Researcher: The target is HisA1 from Ruegeria sp., the 1-(5-phosphoribosyl)-5-[(5-phosphoribosylamino)methylideneamino] imidazole-4-carboxamide isomerase of histidine biosynthesis.

Its sequence is: MMIYPTMELLDGRCVTLDKGNLDAPMIWHVDPVETAKGFAEAGAEWMHLTDFNALQGDSSNQDLVEELIRTAGLPIQLGGGIRSREQAEFWIEKGVGRVVIGTMAAYDPAAVAELAKYYPDQVVLAVDVWQGQVMTEGWRKSGAWTPEAFVKAFGNAPFAGILVTDIDSDMSDLDAQLGLISGLAEQAHSPVIASGVVRSKDDISRLKYLPNISGALVGRALFNKTITLEEAMETAQPNPEPVAEFL

The starting binder is a nanobody: EVQLVESGGGLVQPGGSLTLSCAASGFTVSSNWLAWYRQAPGKKRELVAGITNGGTTIYRDSVRGRFTISRDNAKNSVYLQMNSLRAEDTAVYYCVTYTQEGKAYFDYWGQGTLVTVSS

Predicted structure:
């Protein structure tokens, strides 16, 4: 199972939001560029980056995101405010590894399915869930979709991944969160990536035994130092199959 | 004690220029995130420009190319050079930072300096 060290940006700062609340972010006193380089130095194969300014239509972080793409030393999957093919293509041309698309996919599934076909391995579908509904516009608006119907609407479109976030993580039992993610993974035709469920390395251990979960985002737990990135990646390694030594 | 003192605001014609200054004490500007926010009457505070802990600059789209944030480590100060000013740039401008004590974060705002762009 792949670990995606996760960085979230607001006004040029690394932050963690409680249930998407932009008015009261938890702020981490670290440099974004040096932190991303640290992910590469620790041996992460990918990082996840969310631009919360861009989710609000504010491009203030654009120069910082471009610097991260150029200098972090690992491929980035980028989410936040990618609402058109032109915006997706802008970031792909800047050298981002993958674009993460949620709101556009909820409003125009056919266009996003076509984009995934045209840019193989470069488009990630975001499925942000609150109380059984797919959320859009930076988790501010409930859409017309259940998570199951939303994933099904894309058929076999070749997404690089399907990123499932349970926004209501503080109010949900972990078992309910894993049930949602596992249920979507059973019907998905693309690899499923879990978000919002890793609080400790025990959560990583539980995730890696679920079928069809290809990866997990780890953000808050890295910044609050509950786990190190090296510990997360070591815990996520596949267990070797038992070998009968006496045969 | 962390303190931020802004200066350099005033009345300027459209197309004019101003330099805002922020004198910092109680921390070093080279090791902290610093930003300029502004607030027009009846509007929410908004980021104008920022500089990360590591020195990367960020800008609101409406000011990119017109405004430049910089810092002078020797004077422990942060500046906002504002060129090609427009009526919509009229606001109170605040210098802002965060510090950390243990696991708690504390934000610090200067008193603000008024910039008025009018003929």
């Amino acid at each position: 199972m792949m670990i995606y060290p996760t960085m979230e940006l607001l006004d040029g700062r690394c932050v963690t939001l409680d249930k998407g609340n932009l008015d009261a972010p938890m702020i981490w006193h670290v440099d974004p560029v040096e932190t991303a380089k640290g992910f590469a130095e620790a041996g992460a194969e990918w990082m996840h980056l969310t631009d919360f300014n861009a989710l609000q239509g504010d491009s203030s972080n654009q120069d910082l995101v471009e610097e991260l793409i150029r200098t972090a030393g690992l491929p980035i999957q980028l989410g936040g405010g990618i609402r058109s093919r032109e915006q997706a293509e802008f970031w792909i041309e800047k050298g981002v590894g993958r674009v993460v698309i949620g709101t556009m996919a909820a409003y125009d599934p056919a266009a996003v399915a076509e984009l995934a076909k045209y840019y193989p391995d470069q488009v990630v579908l975001a499925v942000d869930v609150w109380q059984g509904q797919v959320m859009t516009e930076g988790w501010r608006k409930s859409g017309a979709w259940t998570p199951e119907a939303f994933v099904k609407a894309f058929g076999n479109a070749p997404f690089a991944g399907i990123l499932v976030t349970d926004i209501d993580s503080d109010m949900s039992d972990l078992d309910a969160q894993l049930g949602l993610i596992s249920g979507l993974a059973e019907q998905a035709h693309s690899p499923v990536i879990a978000s919002g469920v890793v609080r400790s390395k025990d959560d990583i251990s539980r995730l890696k035994y679920l079928p069809n979960i290809s990866g997990a985002l780890v953000g808050r737990a890295l910044f609050n130092k509950t786990i190190t990135l090296e510990e997360a990646m070591e815990t996520a390694q596949p267990n070797p199959e038992p070998v009968a030594e006496f045969l | 004690e962390v303190q931020l003192v802004e200066s350099g605001g005033g009345l300027v014609q459209p197309g004019g220029s101003l330099t805002l200054s922020c004198a910092a004490s109680g921390f070093t500007v080279s090791s902290n995130w610093l930003a300029w926010y502004r607030q027009a009457p009846g509007k929410k505070r908004e980021l104008v420009a920022g500089i990360t802990n590591g020195g990367t600059t960020i800008y609101r789209d409406s000011v990119r190319g017109r405004f430049t944030i910089s810092r002078d480590n020797a004077k422990n100060s942060v500046y906002l050079q504002m060129n090609s000013l427009r009526a919509e740039d009229t606001a109170v401008y605040y210098c802002v930072t965060y510090t950390q004590e243990g696991k708690a974060y504390f934000d610090y705002w200067g008193q603000g300096t008024l910039v008025t762009v009018s003929s």

Where does it sit?

Modeller: On loops and neighbouring secondary structure around target Asp11 to Arg13, Ile27 to Asp31 and Ser59 to Glu67. All three binding loops (CDRs) and some framework residues take part. Numbering is sequential along each chain, with no antibody scheme. Every structure and outcome here is computed, and none is confirmed by experiment.

Researcher: If p.Thr56Gly, p.Tyr59His and p.Tyr98Leu were adopted together in the binder, would they be worth keeping?

Modeller: No, predicted binding declines sharply. In the starting design, binder Thr56 hydrogen-bonds to target Glu67, binder Tyr59 pairs backbones with target Ser60, and binder Tyr98 rests against target Arg13 and Ile27. Shrinking all three may remove support, but the variant cannot be placed reliably, so no single substitution takes the blame. The start remains our baseline.

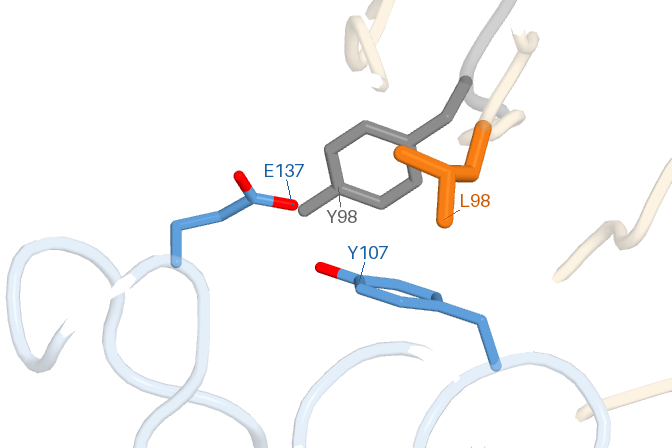
The p.Tyr98Leu site, with the previous binder overlaid on the new pose, shows the old side chain in gray, the new in orange, and target Tyr107 and Glu137 in blue. Throughout, dashed lines are the polar contacts of just the one model drawn; the discussion ignores those that don't recur across predictions.

Researcher: Is it true that p.Gly54His with p.Thr56Leu would leave predicted binding unaffected?

Modeller: No, it is expected to drop steeply. In CDR2, the Gly54 backbone hydrogen-bonds to target Asp31, and Thr56 to target Glu67. Leucine has no hydroxyl to offer that carboxylate, although without a trustworthy pose this is only a possible cause.

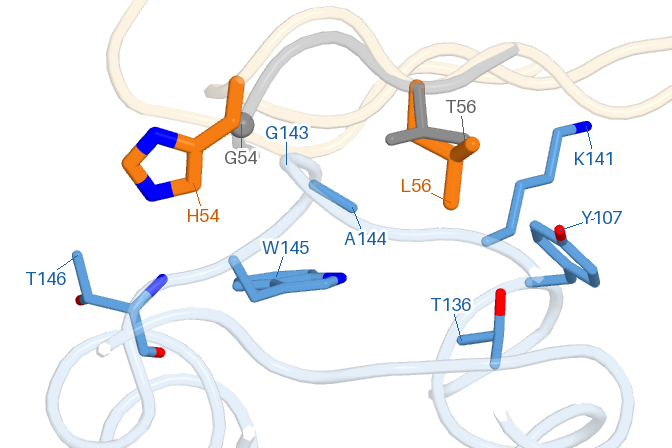
The p.Gly54His and p.Thr56Leu sites, with the previous binder overlaid on the new pose, appear with target residues including Tyr107, Lys141 and Trp145.

Researcher: Does the variant with p.Trp33Tyr, p.Thr56Ser and p.Ala104Gln weaken or strengthen the modelled association?

Modeller: It strengthens it slightly in the prediction and becomes the baseline. In CDR1, Tyr33 keeps tryptophan's hydrogen bond to the target Asp11 backbone and its contact with Arg13, while adding packing against Asp11. Binder Ser56 still bonds to target Glu67 but gives up packing there and on Leu64. Binder residue 104 makes no lasting contact in either form. The three effects cannot be separated.

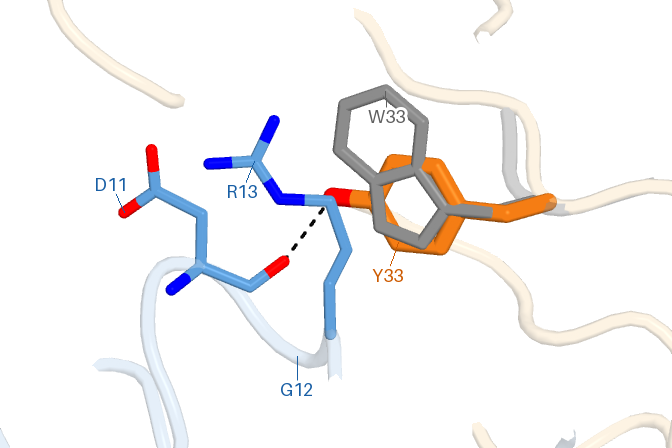
The p.Trp33Tyr site is shown with target Asp11, Gly12 and Arg13.

Researcher: Would leaving out the combination of p.Asn32Phe, p.Tyr33Trp and p.Ser56Thr mean missing a better binder?

Modeller: No, drop it; predicted binding is far worse. Binder Asn32 touches and hydrogen-bonds to target His29, a bond that a phenylalanine side chain cannot make. The other two substitutions restore starting residues facing target Asp11 and Glu67. No dependable pose emerges to show which change matters.

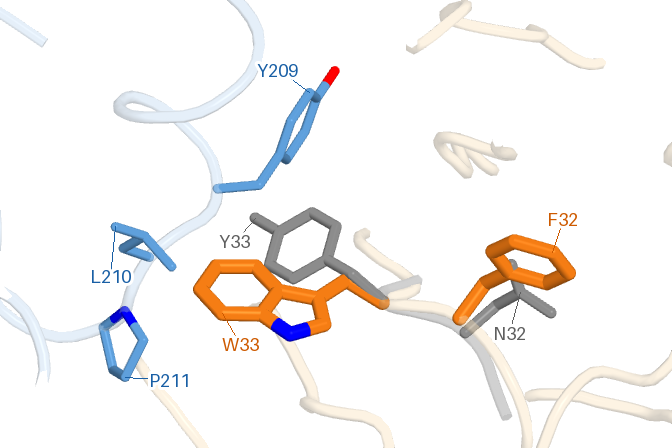
The p.Asn32Phe and p.Tyr33Trp sites, with the previous binder overlaid on the new pose, appear with target Tyr209, Leu210 and Pro211.

Researcher: Tell me plainly whether p.Tyr33Trp and p.Ser56Thr with p.Gln104Arg help or harm.

Modeller: They harm predicted binding greatly, and the binder's placement becomes uncertain. This variant differs from the start only by a positively charged arginine at CDR3 position 104, where neither alanine nor glutamine holds a steady contact. The contacts do not explain so large a loss.

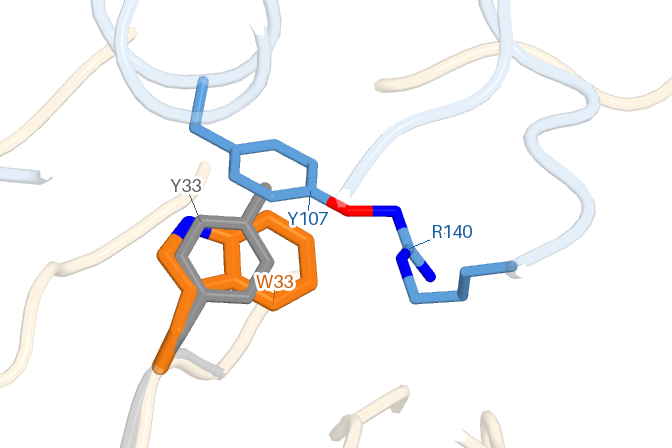
The p.Tyr33Trp site, with the previous binder overlaid on the new pose, appears with target Tyr107 and Arg140.

Researcher: Would p.Tyr33Trp and p.Ser56Thr be worth adopting alongside p.Gln100Met?

Modeller: No, computed binding falls far below the baseline. Binder Gln100 lies against target Trp28 and His29 and hydrogen-bonds to the His29 backbone. Losing its amide could matter, but there is no reliable new pose, and the same two reversions accompany both preceding losses.

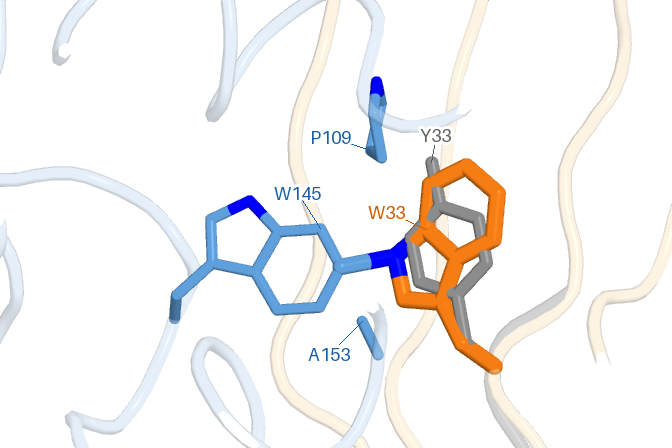
The p.Tyr33Trp site, with the previous binder overlaid on the new pose, appears with target Pro109, Trp145 and Ala153.

Researcher: Would p.Tyr33Leu alone leave predicted binding unaffected?

Modeller: No, it is expected to drop sharply, with no convincing placement left. Leucine lacks both an aromatic ring to lay against target Arg13 and a side-chain donor for the Asp11 backbone. Tyrosine and tryptophan each offer both, which suggests that this position needs one or both features.

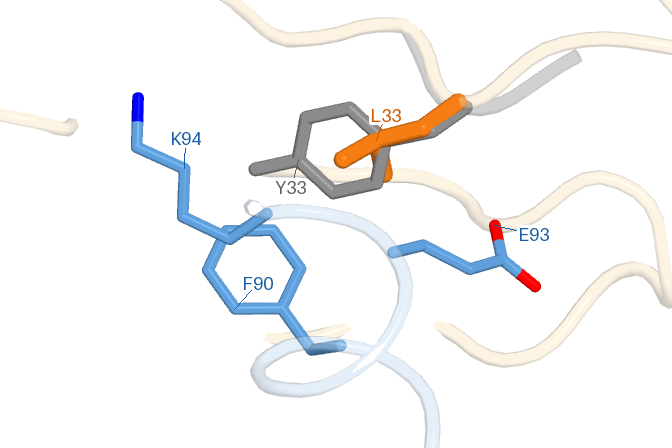
The p.Tyr33Leu site, with the previous binder overlaid on the new pose, appears with target Phe90, Glu93 and Lys94.

Researcher: Does p.Asn53Gln with p.Lys103Gln weaken or strengthen the modelled association?

Modeller: It is predicted to strengthen it, and both join the baseline. Binder Gln53 sits against target Asp31, as asparagine does. Binder Gln103 grazes target Met26 and Asn224, whereas lysine has no steady partner. Meanwhile, binder Asn32 loses its hydrogen bond to target His29. These small shifts do not clearly account for the gain.

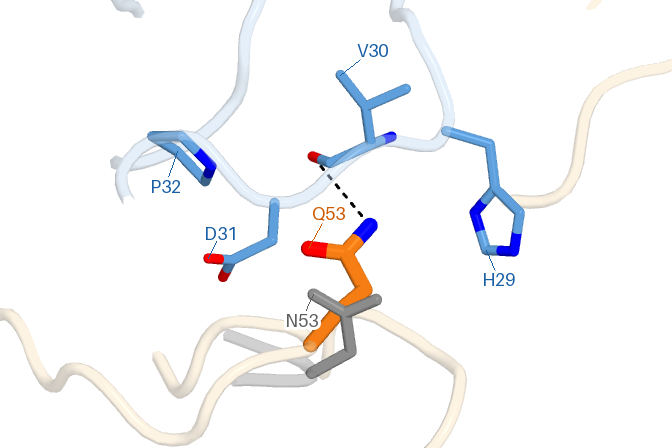
The p.Asn53Gln site is shown with target His29, Val30, Asp31 and Pro32.

Researcher: If I dropped p.Ile58Ala from the panel, would I miss a better binder?

Modeller: Probably not; predicted binding seems to decline, so isoleucine stays. In CDR2, Ile58 fits against target Asp11, Gly12 and Leu64, while alanine only brushes Gly12, Ser60 and Asn61. A methyl group may be too short to reach the hydrophobic Leu64. Target Arg13 also switches its hydrogen bond from binder Tyr98 to Tyr37.

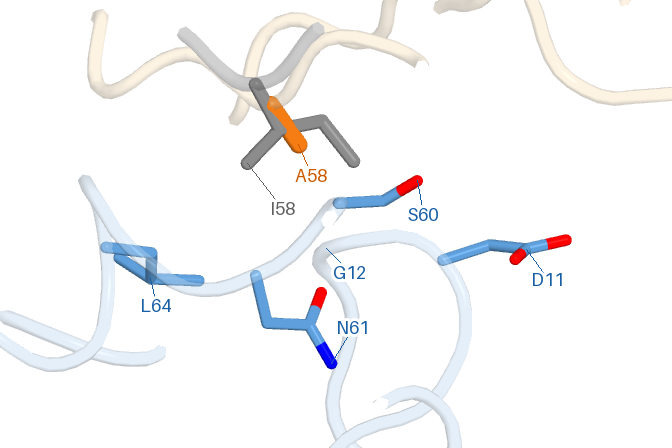
The p.Ile58Ala site is shown with target Asp11, Gly12, Ser60, Asn61 and Leu64.

Researcher: Tell me plainly whether p.Gly54His alone helps or harms.

Modeller: Neither, really; predicted binding is about the same, and glycine stays. Histidine keeps the backbone bond to target Asp31, adds packing against Asp31, Val33 and Glu34, and hydrogen-bonds to Glu34, so extra contacts need not bring a gain. This tolerance points toward Leu56 as the trouble in the earlier pair, though the baseline has since changed.

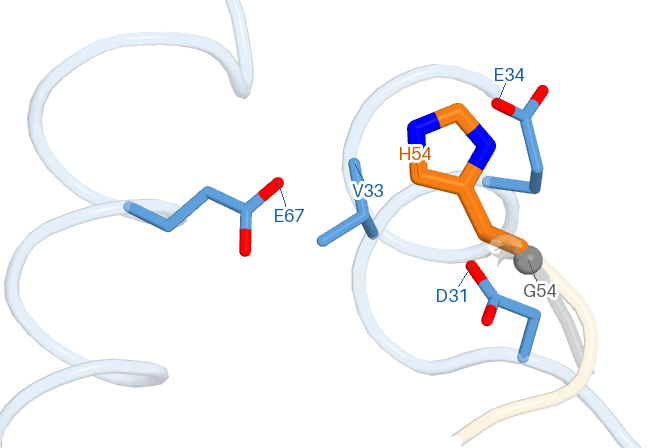
The p.Gly54His site is shown with target Asp31, Val33, Glu34 and Glu67.

Researcher: If p.Ile58Val were adopted, would it be worth keeping?

Modeller: Yes, predicted binding improves, and it enters the baseline. Valine retains contact with target Gly12 and Leu64 while trading Asp11 for Ser60, and neighbouring binder Tyr59 regains its backbone pairing with Ser60. Being one carbon smaller than isoleucine may let this stretch settle closer while preserving the packing that alanine loses.

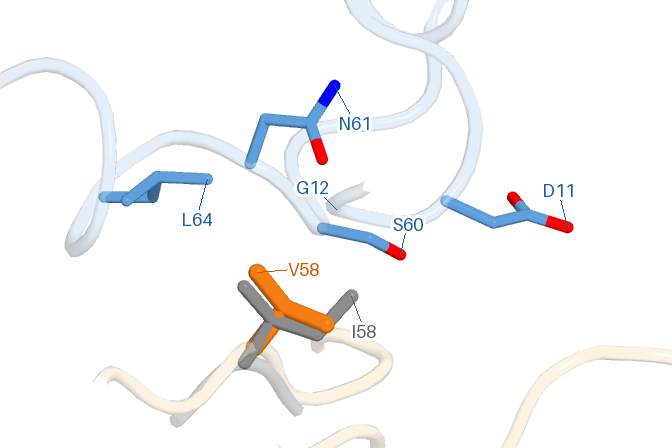
The p.Ile58Val site is shown with target Asp11, Gly12, Ser60, Asn61 and Leu64.

Researcher: Is it true that p.Gln53Phe, p.Tyr98Trp and p.Gln100Trp together would leave predicted binding unaffected?

Modeller: No, it is expected to fall a long way. All three new rings touch the target, but binder position 53 loses its hydrogen bond to the target Val30 backbone, and position 98 loses its bond to target Arg13. Binder Trp100 bonds to the backbone of target Ile27 instead of His29. Bulk seems a poor exchange for those polar contacts, though each substitution's share is unknown.

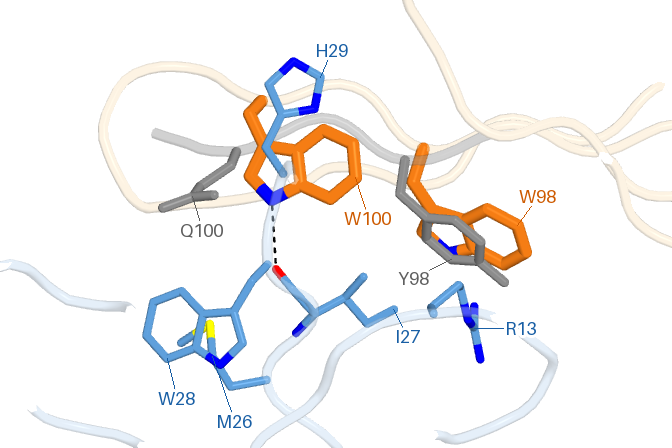
The p.Tyr98Trp and p.Gln100Trp sites are shown with target Arg13, Met26, Ile27, Trp28 and His29.

Researcher: Does p.Tyr105Met weaken or strengthen the modelled association?

Modeller: It does neither appreciably in the prediction, so tyrosine stays. Either side chain at this CDR3 position covers target Met26 and Ile27, suggesting that hydrophobic surface matters more here than the ring itself.

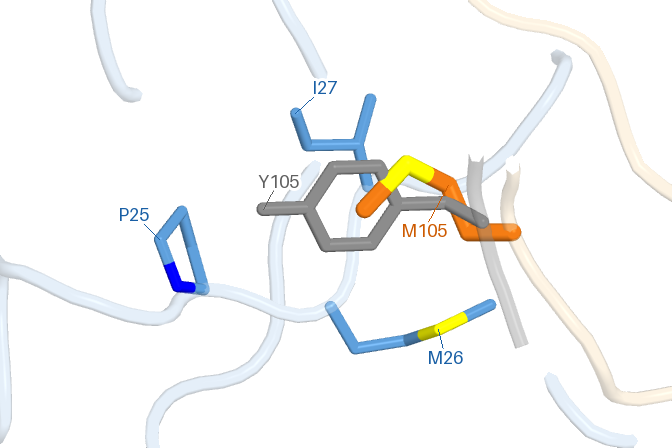
The p.Tyr105Met site is shown with target Pro25, Met26 and Ile27.

Researcher: Would omitting p.Tyr59Gln mean missing a better binder?

Modeller: No, it is predicted to bind about the same and is not carried forward. The bond to target Ser60 runs between backbones, so glutamine can preserve it. An added hydrogen bond to target Asp63 brings no evident benefit.

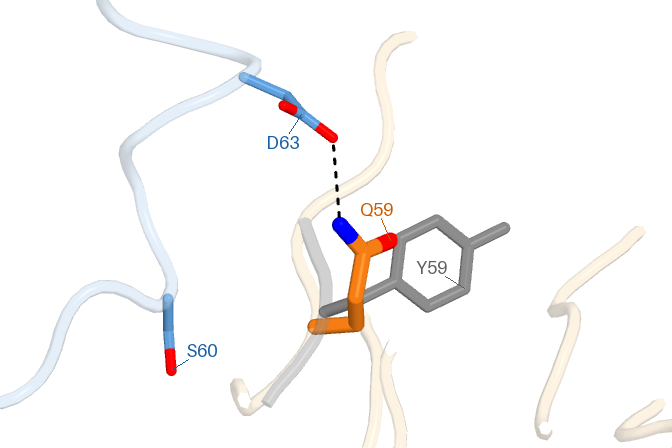
The p.Tyr59Gln site is shown with target Ser60 and Asp63.

Researcher: Which variant ranks highest overall?

Modeller: The one carrying p.Trp33Tyr, p.Asn53Gln, p.Thr56Ser, p.Ile58Val, p.Lys103Gln and p.Ala104Gln. Its predicted binding is far better than the start's, and its interface is modelled with confidence.

Its sequence is: EVQLVESGGGLVQPGGSLTLSCAASGFTVSSNYLAWYRQAPGKKRELVAGITQGGSTVYRDSVRGRFTISRDNAKNSVYLQMNSLRAEDTAVYYCVTYTQEGQQYFDYWGQGTLVTVSS

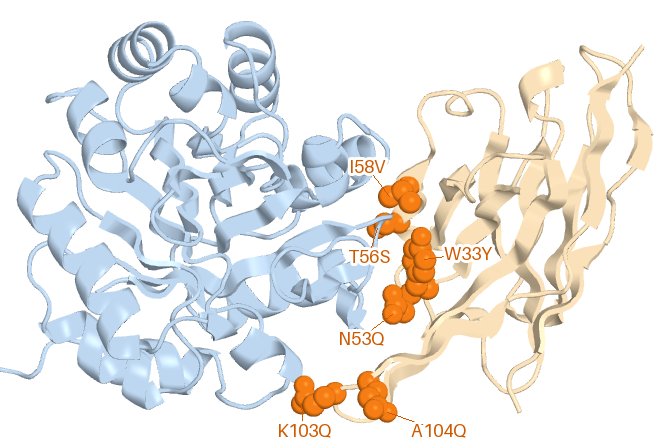
The whole final complex shows the target in pale blue and the binder in pale orange, with side chains that differ from the start as orange spheres.

Researcher: So what does this target want from a binder?

Modeller: The predictions favor hydrogen-bonding aromatics around target Asp11 and Arg13, supplied by binder Tyr33, Tyr37 and Tyr98. In CDR2, they favor polar contacts from Thr52, Gln53 and the position 54 backbone to target Val30 and Asp31, a small hydroxyl-bearing residue at 56 for target Glu67, and a compact valine at 58 against target Leu64. Binder Arg64 forms a salt bridge with target Asp63, while binder Gln100 and Gln103 reach the backbones of target His29 and Asn224.

Binder positions 54 and 59, which bond through their backbones, tolerate the single substitutions tried, and 105 accepts another hydrophobic residue. The predictions argue against leucine at 33 and probably alanine at 58. On the weaker evidence of combined substitutions, they also discourage removing the hydroxyl at 56, returning to Trp33 with Thr56, and putting bulkier rings at 53, 98 and 100 together.